Designing an antibody Fv against bacterial thioredoxin

Target thioredoxin (residues unprefixed): MASVTAVGDDSFEQEVLQSSTPVLIDFWAPWCGPCRAIAPVVQEIAQDYAGKLKVLKMNVDDNPRTPSRYGVRGIPNLIIFHGGQVKEQIVGAVPKAQLVKAIDQVVNGNA

Starting Fv (heavy chain H:, light chain L:, each numbered sequentially): VH: QVQLVQSGAEVKKPGASVKVSCKAFGYTFTDYSIHWVRQAPGQGLEWVGWISPFEGETNYAQKFQGRVTMTRDTSISTAYMELSRLRSDDTAVYYCARRRGPFNQGFIWGQGTMVTVSS VL: DIQMTQSPSSVSASVGDRVTIACRASESIDDFLNWYQQRPGKAPQLLIYAASNLASGVPSRFSGSGSGTDFTLTINSLQPEDFATYYCQQLYKRPLTFGGGTKLEIK

Structure prediction before any mutation:
């Protein structure tokens, strides 16, 4: 079953930028209450989009390089990559429906 | 106030193991990774590795891979570093350290634990 | 691994002097560089984070500059309490690595 797996600064290029499928990255840290609140929703999305979307998480305290590169200055912050490019970015904890809308625009969308 | 308090000095013989503790105060222990850094007498600082208390994930410097184990007990807010098959060149002060804040703000350090390895 | 080279390894200076300590990384580390002060028998203490930001409680006579591979710690108008060892540290890539240290001694 699909799950949310960790990615770090050293694996980012291979796991995200070189991915053939769209990638959702959940930027988080343990001290972030809202990050923990949306984690179950992000896990549901990983299961719902298995085979269509790679869902990863990155701890911003342990991996400071990637958040800095993409202007992540607060968390939760979710970024959708496709073809090595940022396609969508969601700042803050939002309802599942809003995440799904953003994901669908990338996965289905520019059809 | 954030504080890391380490266990006391240890004297060990070559071939033994040592386990150093680092108890966290003044914050939620699982919120930040704990790093371990050592300093041989009169020498510079050397990173040993880190542990995430939240999930228990570890990362060790290649030099220590196979000899170091980092664990934690979240019920008592304590991280541990165990170094096995000690040699005389493992004599050092061992520090635990926590991230000072988010997004690359340096570290807060424990007081250090002297480990002496001598026959 | 990213090698951090500090120079000089030691400096003799007098109270009131200006001292500059250099740190060079073997590859670009952007601004992911911290400076620490360590007194004998004590843990390191943060002075500068992200190359140029003064940590809370650190006197303004300390400053940091640089990015990429070349970094500098400057201490203006040395005080008696500044005689210690100084280390740079990169946080760009694991393993985290430190410079070899610069011992600042009273002349």
């Amino acid at each position: 079953m699909a799950s949310v797996t960790a990615v770090g600064d050293d694996s980012f290029e291979q796991e995200v930028l070189q991915s053939s499928t769209p990638v959702l990255i959940d930027f988080w840290a343990p001290w972030c209450g809202p990050c923990r609140a949306i984690a179950p929703v992000v896990q549901e999305i990983a299961q719902d989009y298995a085979g269509k979307l790679k869902v990863l998480k990155m701890n911003v305290d342990d991996n400071p390089r990637t958040p800095s590169r993409y202007g992540v200055r607060g968390i939760p912050n979710l970024i959708i990559f496709h073809g090595g490019q940022v396609k969508e970015q969601i700042v803050g904890a939002v309802p599942k429906a809003q995440l799904v809308k953003a994901i669908d625009q990338v996965v289905n969308g520019n059809a | 106030q954030v504080q890391l308090v380490q266990s006391g000095a240890e004297v060990k013989k070559p071939g033994a193991s040592v386990k150093v503790s680092c108890k966290a105060f003044g914050y939620t222990f699982t919120d930040y990774s704990i790093h371990w850094v050592r300093q041989a007498p009169g020498q510079g600082l050397e990173w040993v590795g880190w542990i995430s208390p939240f999930e228990g994930e570890t990362n060790y410097a290649q030099k220590f891979q196979g000899r170091v184990t980092m664990t934690r007990d979240t019920s008592i807010s304590t991280a541990y570093m165990e170094l096995s098959r000690l040699r005389s060149d493992d004599t050092a002060v061992y520090y635990c350290a926590r991230r000072r804040g988010p997004f690359n703000q340096g570290f807060i350090w424990g007081q250090g634990t002297m480990v002496t390895v001598s026959s | 691994d990213i090698q951090m080279t500090q120079s000089p390894s030691s400096v003799s200076a007098s109270v009131g002097d200006r001292v500059t300590i250099a740190c060079r990384a073997s590859e670009s580390i952007d601004d992911f560089l911290n400076w620490y002060q360590q007194r004998p028998g004590k843990a390191p203490q943060l002075l500068i984070y992200a190359a140029s930001n003064l940590a809370s409680g650190v006197p303004s006579r300390f400053s940091g500059s640089g990015s990429g591979t070349d970094f500098t710690l400057t201490i203006n108008s040395l005080q008696p309490e500044d005689f210690a060892t100084y280390y740079c540290q990169q946080l760009y890539k694991r393993p985290l690595t430190f410079g070899g240290g610069t011992k600042l001694e009273i002349k």

Every structure and outcome here is a prediction, with no measured affinity behind it.

1. H:Asp31 rests on target Trp31, and L:Phe32 on target Pro64 and Arg65. What happens with H:Asp31Trp and L:Phe32Gln? Prediction: This candidate is expected to be a weaker binder. The tryptophan adds Pro30, but the glutamine only grazes Pro64, and L:Tyr92 loses its backbone hydrogen bond to Arg65. Removing the light-chain ring may cost more than the tryptophan gains.

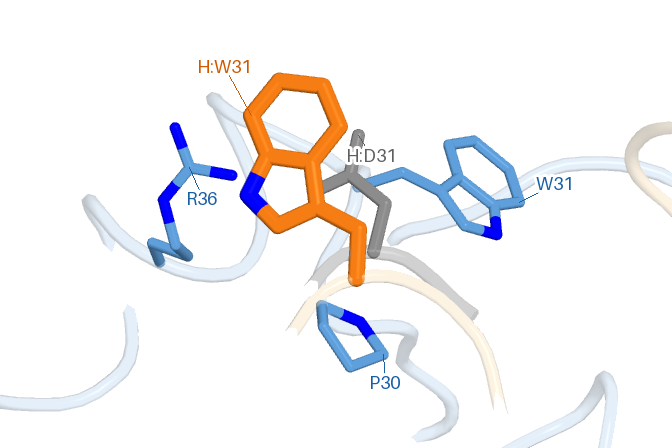
H:Asp31Trp near Pro30, Trp31 and Arg36, with the old side chain gray, the new orange and target residues blue. Only one of the repeated predictions is pictured each time, with dashes for its possible hydrogen bonds; the description keeps to bonds found in a majority of the models.

2. L:Leu91 brushes Pro64, while L:Arg94 hydrogen-bonds to Asn63 and the Asp62 backbone. How do L:Leu91Lys and L:Arg94Asn fare? Prediction: They come out far behind the starting design. No reliable pose emerges, perhaps because lysine puts a charge beside nonpolar Pro64, or because asparagine lacks arginine's reach.

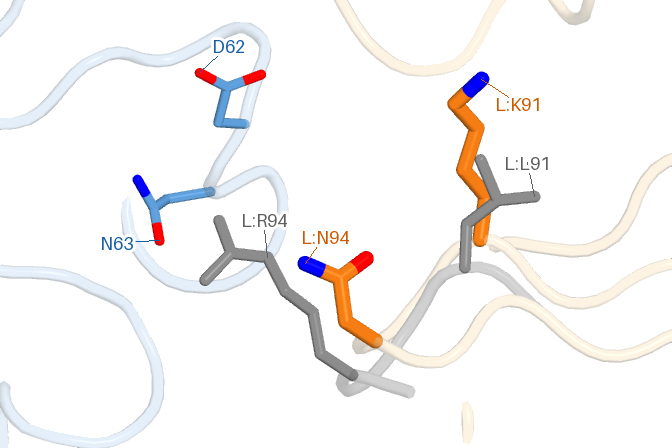
L:Arg94Asn and L:Leu91Lys, with Asp62 and Asn63.

3. L:Asp30 has no steady partner, and L:Arg94 bonds to Asp62 and Asn63. What about L:Asp30Lys with L:Arg94Lys? Prediction: The pair is expected to enhance affinity, and this candidate becomes the parent for further swaps. L:Lys30 hydrogen-bonds to Ser68, and L:Lys94 keeps the Asp62 backbone bond. Contacts with Asn63, Arg36 and Arg65 are lost, so the interface does not clearly explain the gain.

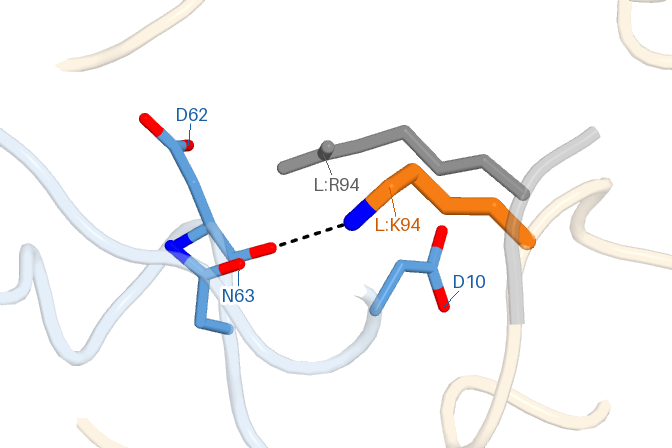
L:Arg94Lys, with Asp10, Asp62 and Asn63.

4. H:Asp31 touches Trp31, and H:Phe103 lies against Val60, Arg73 and Gly74. What follows from H:Asp31Met and H:Phe103Val? Prediction: Binding is far less likely, by the model, which cannot place the Fv with confidence. Valine may be too small to cover the ring's patch, though neither swap is tested alone.

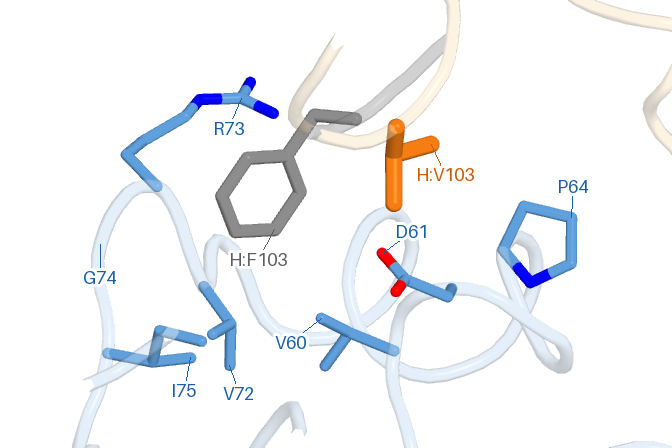
H:Phe103Val, with target residues including Val60, Arg73 and Gly74.

5. H:Glu55 forms a salt bridge with target Lys57, while H:Glu57 makes no lasting contact. Where do H:Glu55Asp and H:Glu57Tyr lead? Prediction: The candidate falls behind the parent. Neither new residue engages the target, and the L:Lys30 bond to Ser68 disappears. Aspartate keeps the charge but, being a carbon shorter, probably cannot reach the lysine.

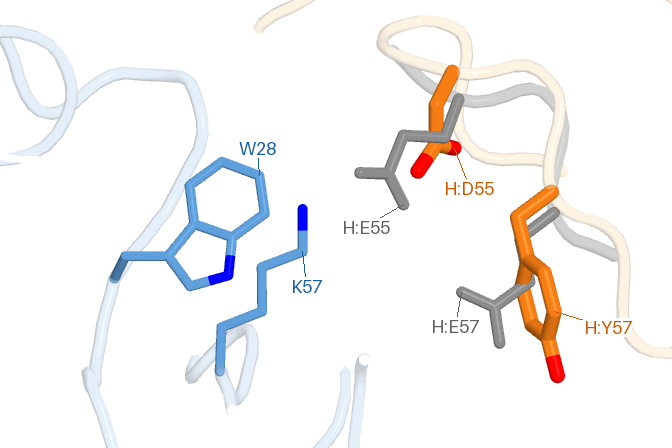
H:Glu55Asp and H:Glu57Tyr, with target Trp28 and Lys57.

6. H:Tyr32 leans on Trp31, and H:Ser52 skims Asp62. Do H:Tyr32Phe and H:Ser52Asn shift the balance? Prediction: Expected affinity is about the same, and the parent stays. Phenylalanine preserves the packing, and asparagine hydrogen-bonds to Asp62. That bond may only repay the cost of displacing water.

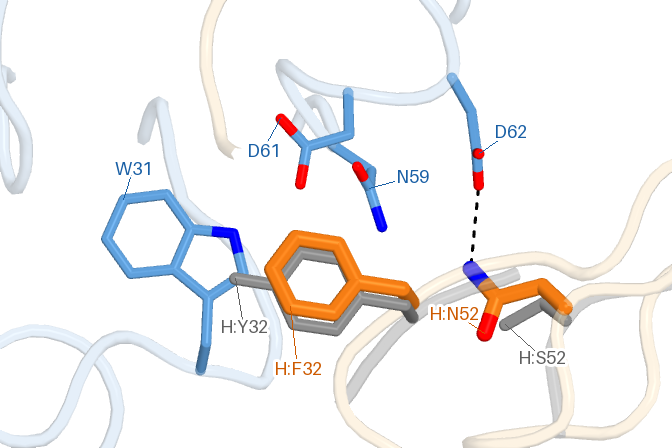
H:Tyr32Phe and H:Ser52Asn, with Trp31, Asn59, Asp61 and Asp62.

7. H:Tyr32 meets Trp31, and H:Ser33 hydrogen-bonds to Asp62. What do H:Tyr32Arg and H:Ser33Ile bring? Prediction: They are expected to reduce affinity sharply. Arginine keeps Trp31 and forms a salt bridge with Asp61, while isoleucine presses against Asp61 and Asp62. Asp62 gains a bond from H:Trp50 but loses those from H:Ser33 and L:Lys94. Covering carboxylates with a nonpolar side chain plausibly outweighs the added contacts.

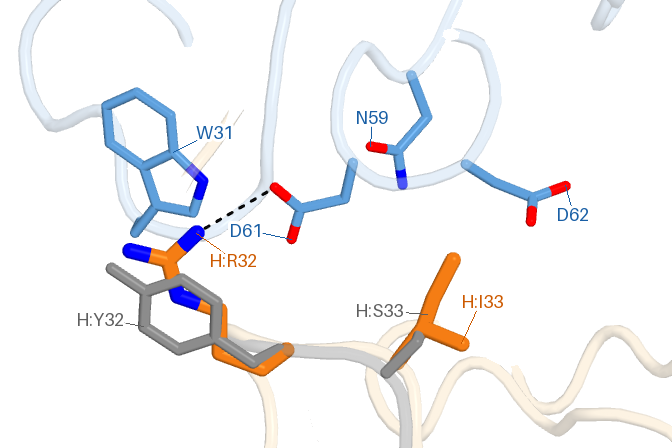
H:Tyr32Arg and H:Ser33Ile, with Trp31, Asn59, Asp61 and Asp62.

8. H:Pro102 also sits against Trp31. What does H:Pro102Arg do? Prediction: It comes out level with the parent and is not kept. Arginine maintains the contact, and H:Phe54 regains Arg36. This position seems able to meet Trp31 with quite different side chains.

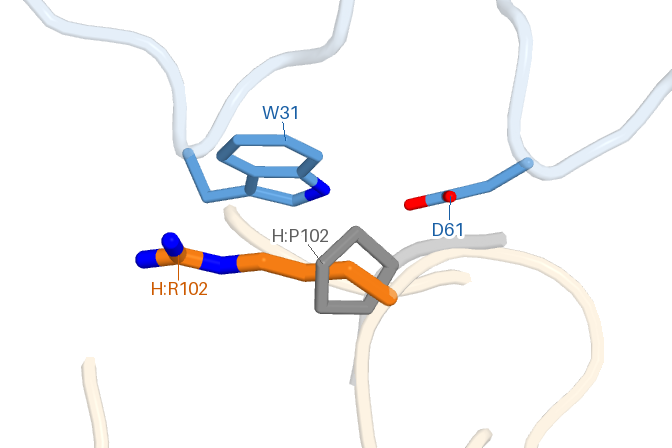
H:Pro102Arg, with Trp31 and Asp61.

9. H:Phe54 covers Trp28 and Pro30, while L:Leu91 just reaches Pro64. How does a candidate with H:Phe54Tyr and L:Leu91Tyr compare? Prediction: It is expected to be a stronger binder and becomes the parent. H:Tyr54 holds the same patch, and L:Tyr91 settles onto Pro64. Arg65 recovers its packing with L:Phe32 and its bond to the L:Tyr92 backbone, although L:Lys30 releases Ser68. A snugger light-chain fit is a likely reason, but either swap could contribute.

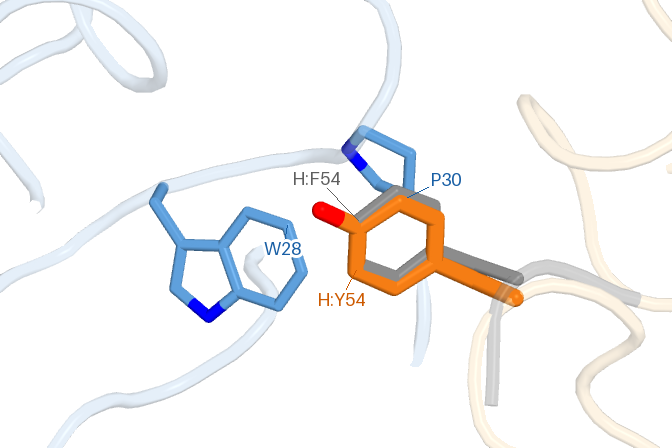
H:Phe54Tyr, with Trp28 and Pro30.

10. H:Tyr32 and H:Pro102 both contact Trp31. What comes of H:Tyr32Leu with H:Pro102His? Prediction: Binding is about as likely as before, by the model, so the parent remains. Histidine rests on Trp31, while leucine only brushes Trp31 and Asp61. These positions may be tolerant, or the effects may cancel.

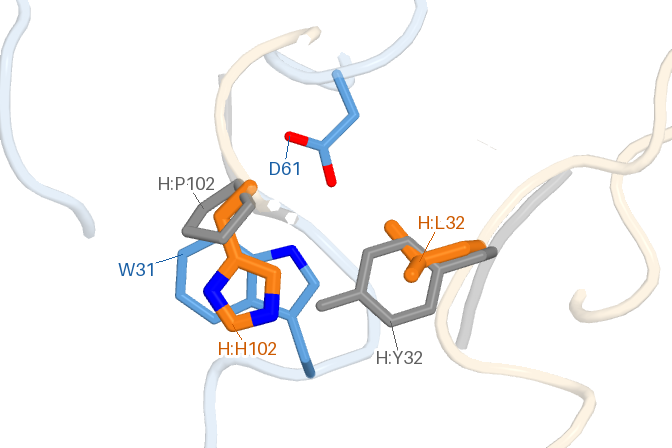
H:Pro102His and H:Tyr32Leu, with Trp31 and Asp61.

11. In this parent, H:Ser52 has no stable contact. What is the effect of H:Ser52Gln? Prediction: The swap comes out ahead and is carried forward. Glutamine lightly touches Pro30, Asn59 and Asp62. Its length may fill a gap that serine leaves, though such faint contacts explain the gain only in part.

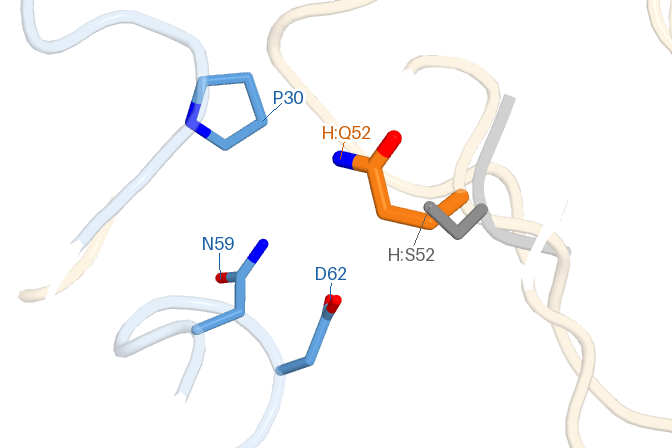
H:Ser52Gln, with Pro30, Asn59 and Asp62.

12. H:Asp31 lies on Trp31, and H:Glu55 pairs with Lys57. What if H:Asp31Met and H:Glu55Gln come together? Prediction: A much weaker binder is expected. Methionine still meets Trp31, but the salt bridge to Lys57 becomes a hydrogen bond. The lost charge pairing probably matters, yet methionine may share the blame, since both candidates carrying it fare very poorly.

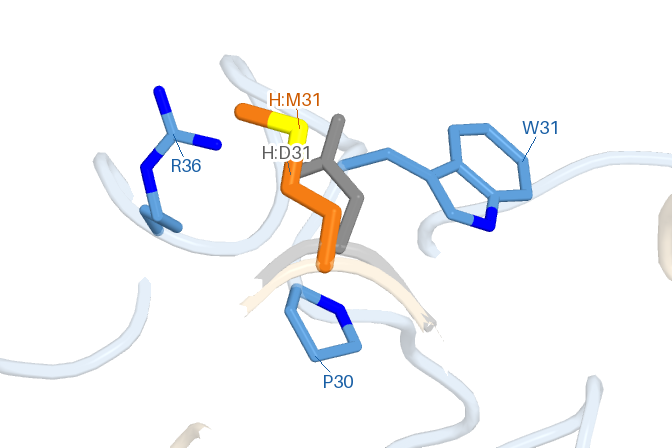
H:Asp31Met, with Pro30, Trp31 and Arg36.

13. H:Ser33 bonds to Asp62, and L:Tyr91 rests on Pro64. How do H:Ser33Gly and L:Tyr91Ala turn out? Prediction: These swaps are expected to reduce affinity. Glycine loses the bond, alanine scarcely reaches Pro64, and L:Phe32 slips off Arg65. Trimming these side chains probably removes both direct contacts and support for their neighbours.

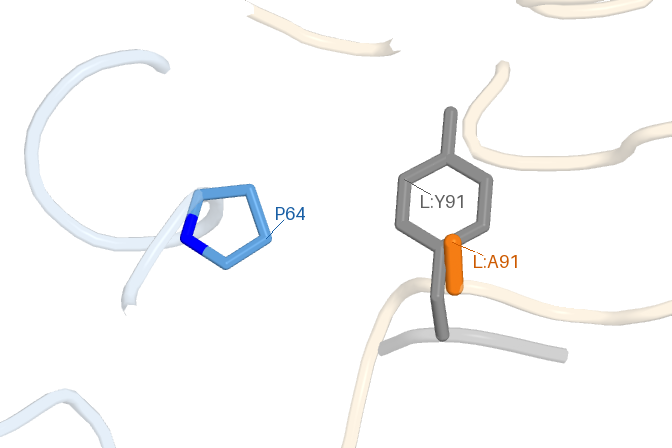
L:Tyr91Ala, with Pro64.

14. H:Asp31 touches Trp31, while L:Tyr92 lies along Arg65 and bonds to it through its own backbone. What about H:Asp31Asn and L:Tyr92Asp? Prediction: The candidate is less likely to bind, by the model. Asparagine stays on Trp31, and L:Asp92 keeps the backbone bond and adds a salt bridge to Arg65. The bridge may not replace the ring's packing, or the charge of H:Asp31 may matter.

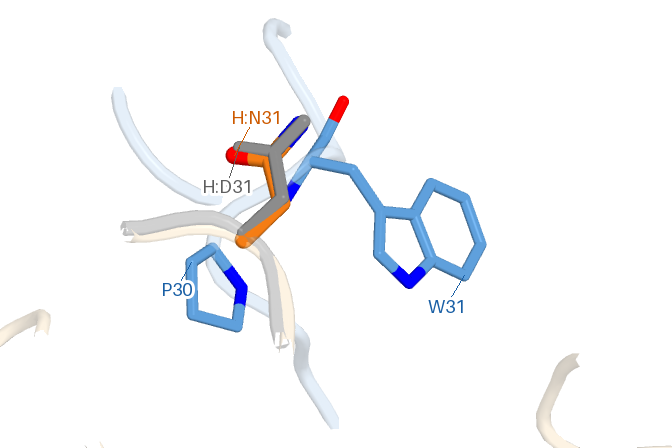
H:Asp31Asn, with Pro30 and Trp31.

15. L:Phe32 spans Pro64 and Arg65. What happens with L:Phe32Ser? Prediction: It comes out far behind the parent. Serine finds no steady partner, and H:Phe103 loses Arg73. As the only swap, it suggests that the ring provides important packing and may also steady the heavy chain's fit.

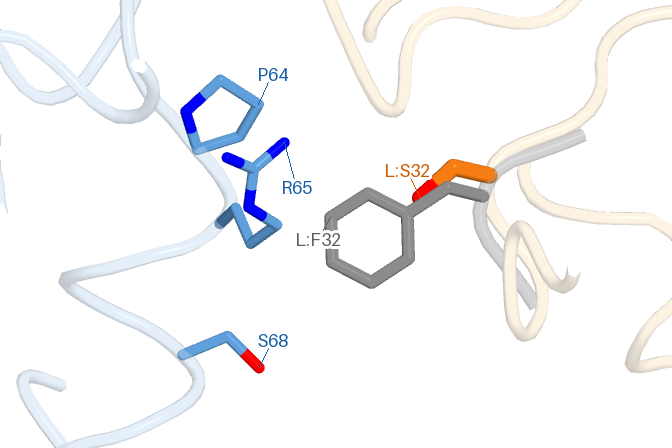
L:Phe32Ser, with Pro64, Arg65 and Ser68.

16. H:Gln52 grazes Pro30, Asn59 and Asp62, while H:Gln105 bonds to the Asp61 backbone and touches Pro64. Where do H:Gln52His and H:Gln105Pro land? Prediction: Weaker binding is expected. Histidine packs against Pro30 and hydrogen-bonds to Asn59, but proline makes no lasting contact. Proline cannot donate glutamine's hydrogen bond, a loss that may outweigh anything histidine adds.

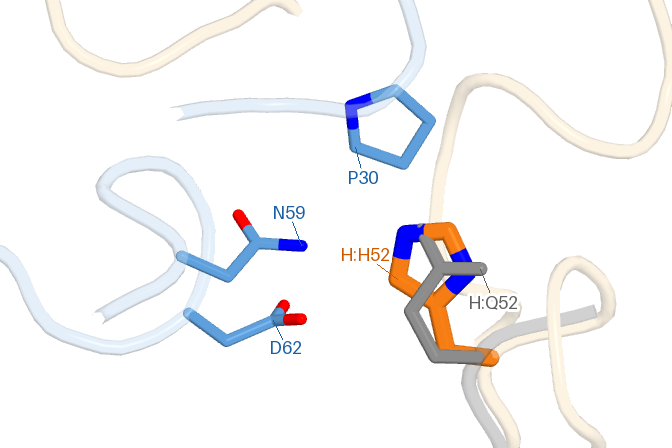
H:Gln52His, with Pro30, Asn59 and Asp62.

17. H:Tyr32 now lies against Trp31 and Asp61. What does H:Tyr32Phe do alone? Prediction: Expected affinity is essentially unchanged, and the parent is retained. Phenylalanine keeps the same contacts, so the hydroxyl appears dispensable.

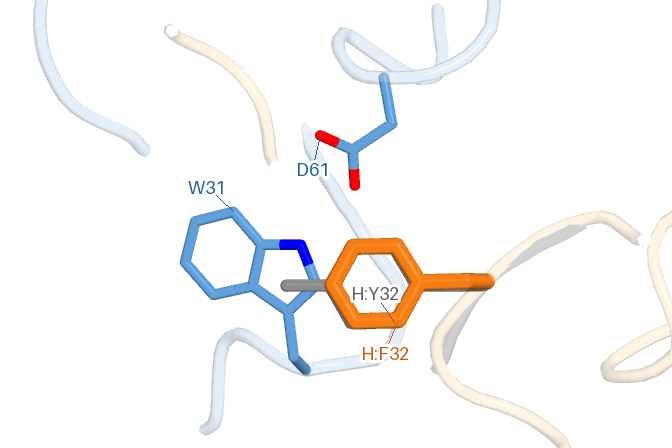
H:Tyr32Phe, with Trp31 and Asp61.

The best design is candidate 11, which carries H:Ser52Gln, H:Phe54Tyr, L:Asp30Lys, L:Leu91Tyr and L:Arg94Lys. It comes out far ahead of the start in the prediction, with a confidently modelled interface.

Final Fv: VH: QVQLVQSGAEVKKPGASVKVSCKAFGYTFTDYSIHWVRQAPGQGLEWVGWIQPYEGETNYAQKFQGRVTMTRDTSISTAYMELSRLRSDDTAVYYCARRRGPFNQGFIWGQGTMVTVSS VL: DIQMTQSPSSVSASVGDRVTIACRASESIKDFLNWYQQRPGKAPQLLIYAASNLASGVPSRFSGSGSGTDFTLTINSLQPEDFATYYCQQYYKKPLTFGGGTKLEIK

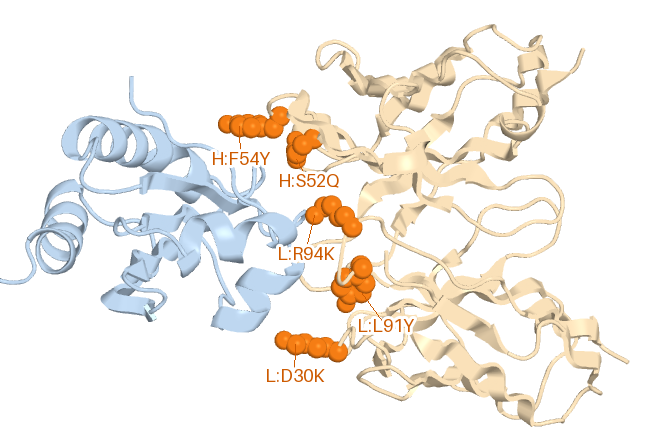
The final complex, with the target pale blue, the binder pale orange and side chains that differ from the start as orange spheres.

What, then, does this target want from a binder? The predictions favor aromatic rings at L:32, L:91 and L:92 around Pro64 and Arg65, with the cleanest evidence at L:32. They also favor rings at H:54, over Trp28 and Pro30, and at H:103, against Arg73. Around Trp31, H:32 and H:102 accept some variety, while no candidate replacing H:Asp31 keeps pace.

At Asp61 and Asp62, the predictions favor hydrogen-bond donors, namely H:Ser33, H:Gln105 and L:Lys94, alongside packing from H:Trp50 and glutamine's reach at H:52. Target Lys57 appears to want both the length and the charge of H:Glu55. Although most of the evidence comes from paired swaps, it argues against shrinking the rings at L:32, L:91 and H:103, putting nonpolar bulk against the target's aspartates, or giving up established packing and hydrogen bonds for a new salt bridge.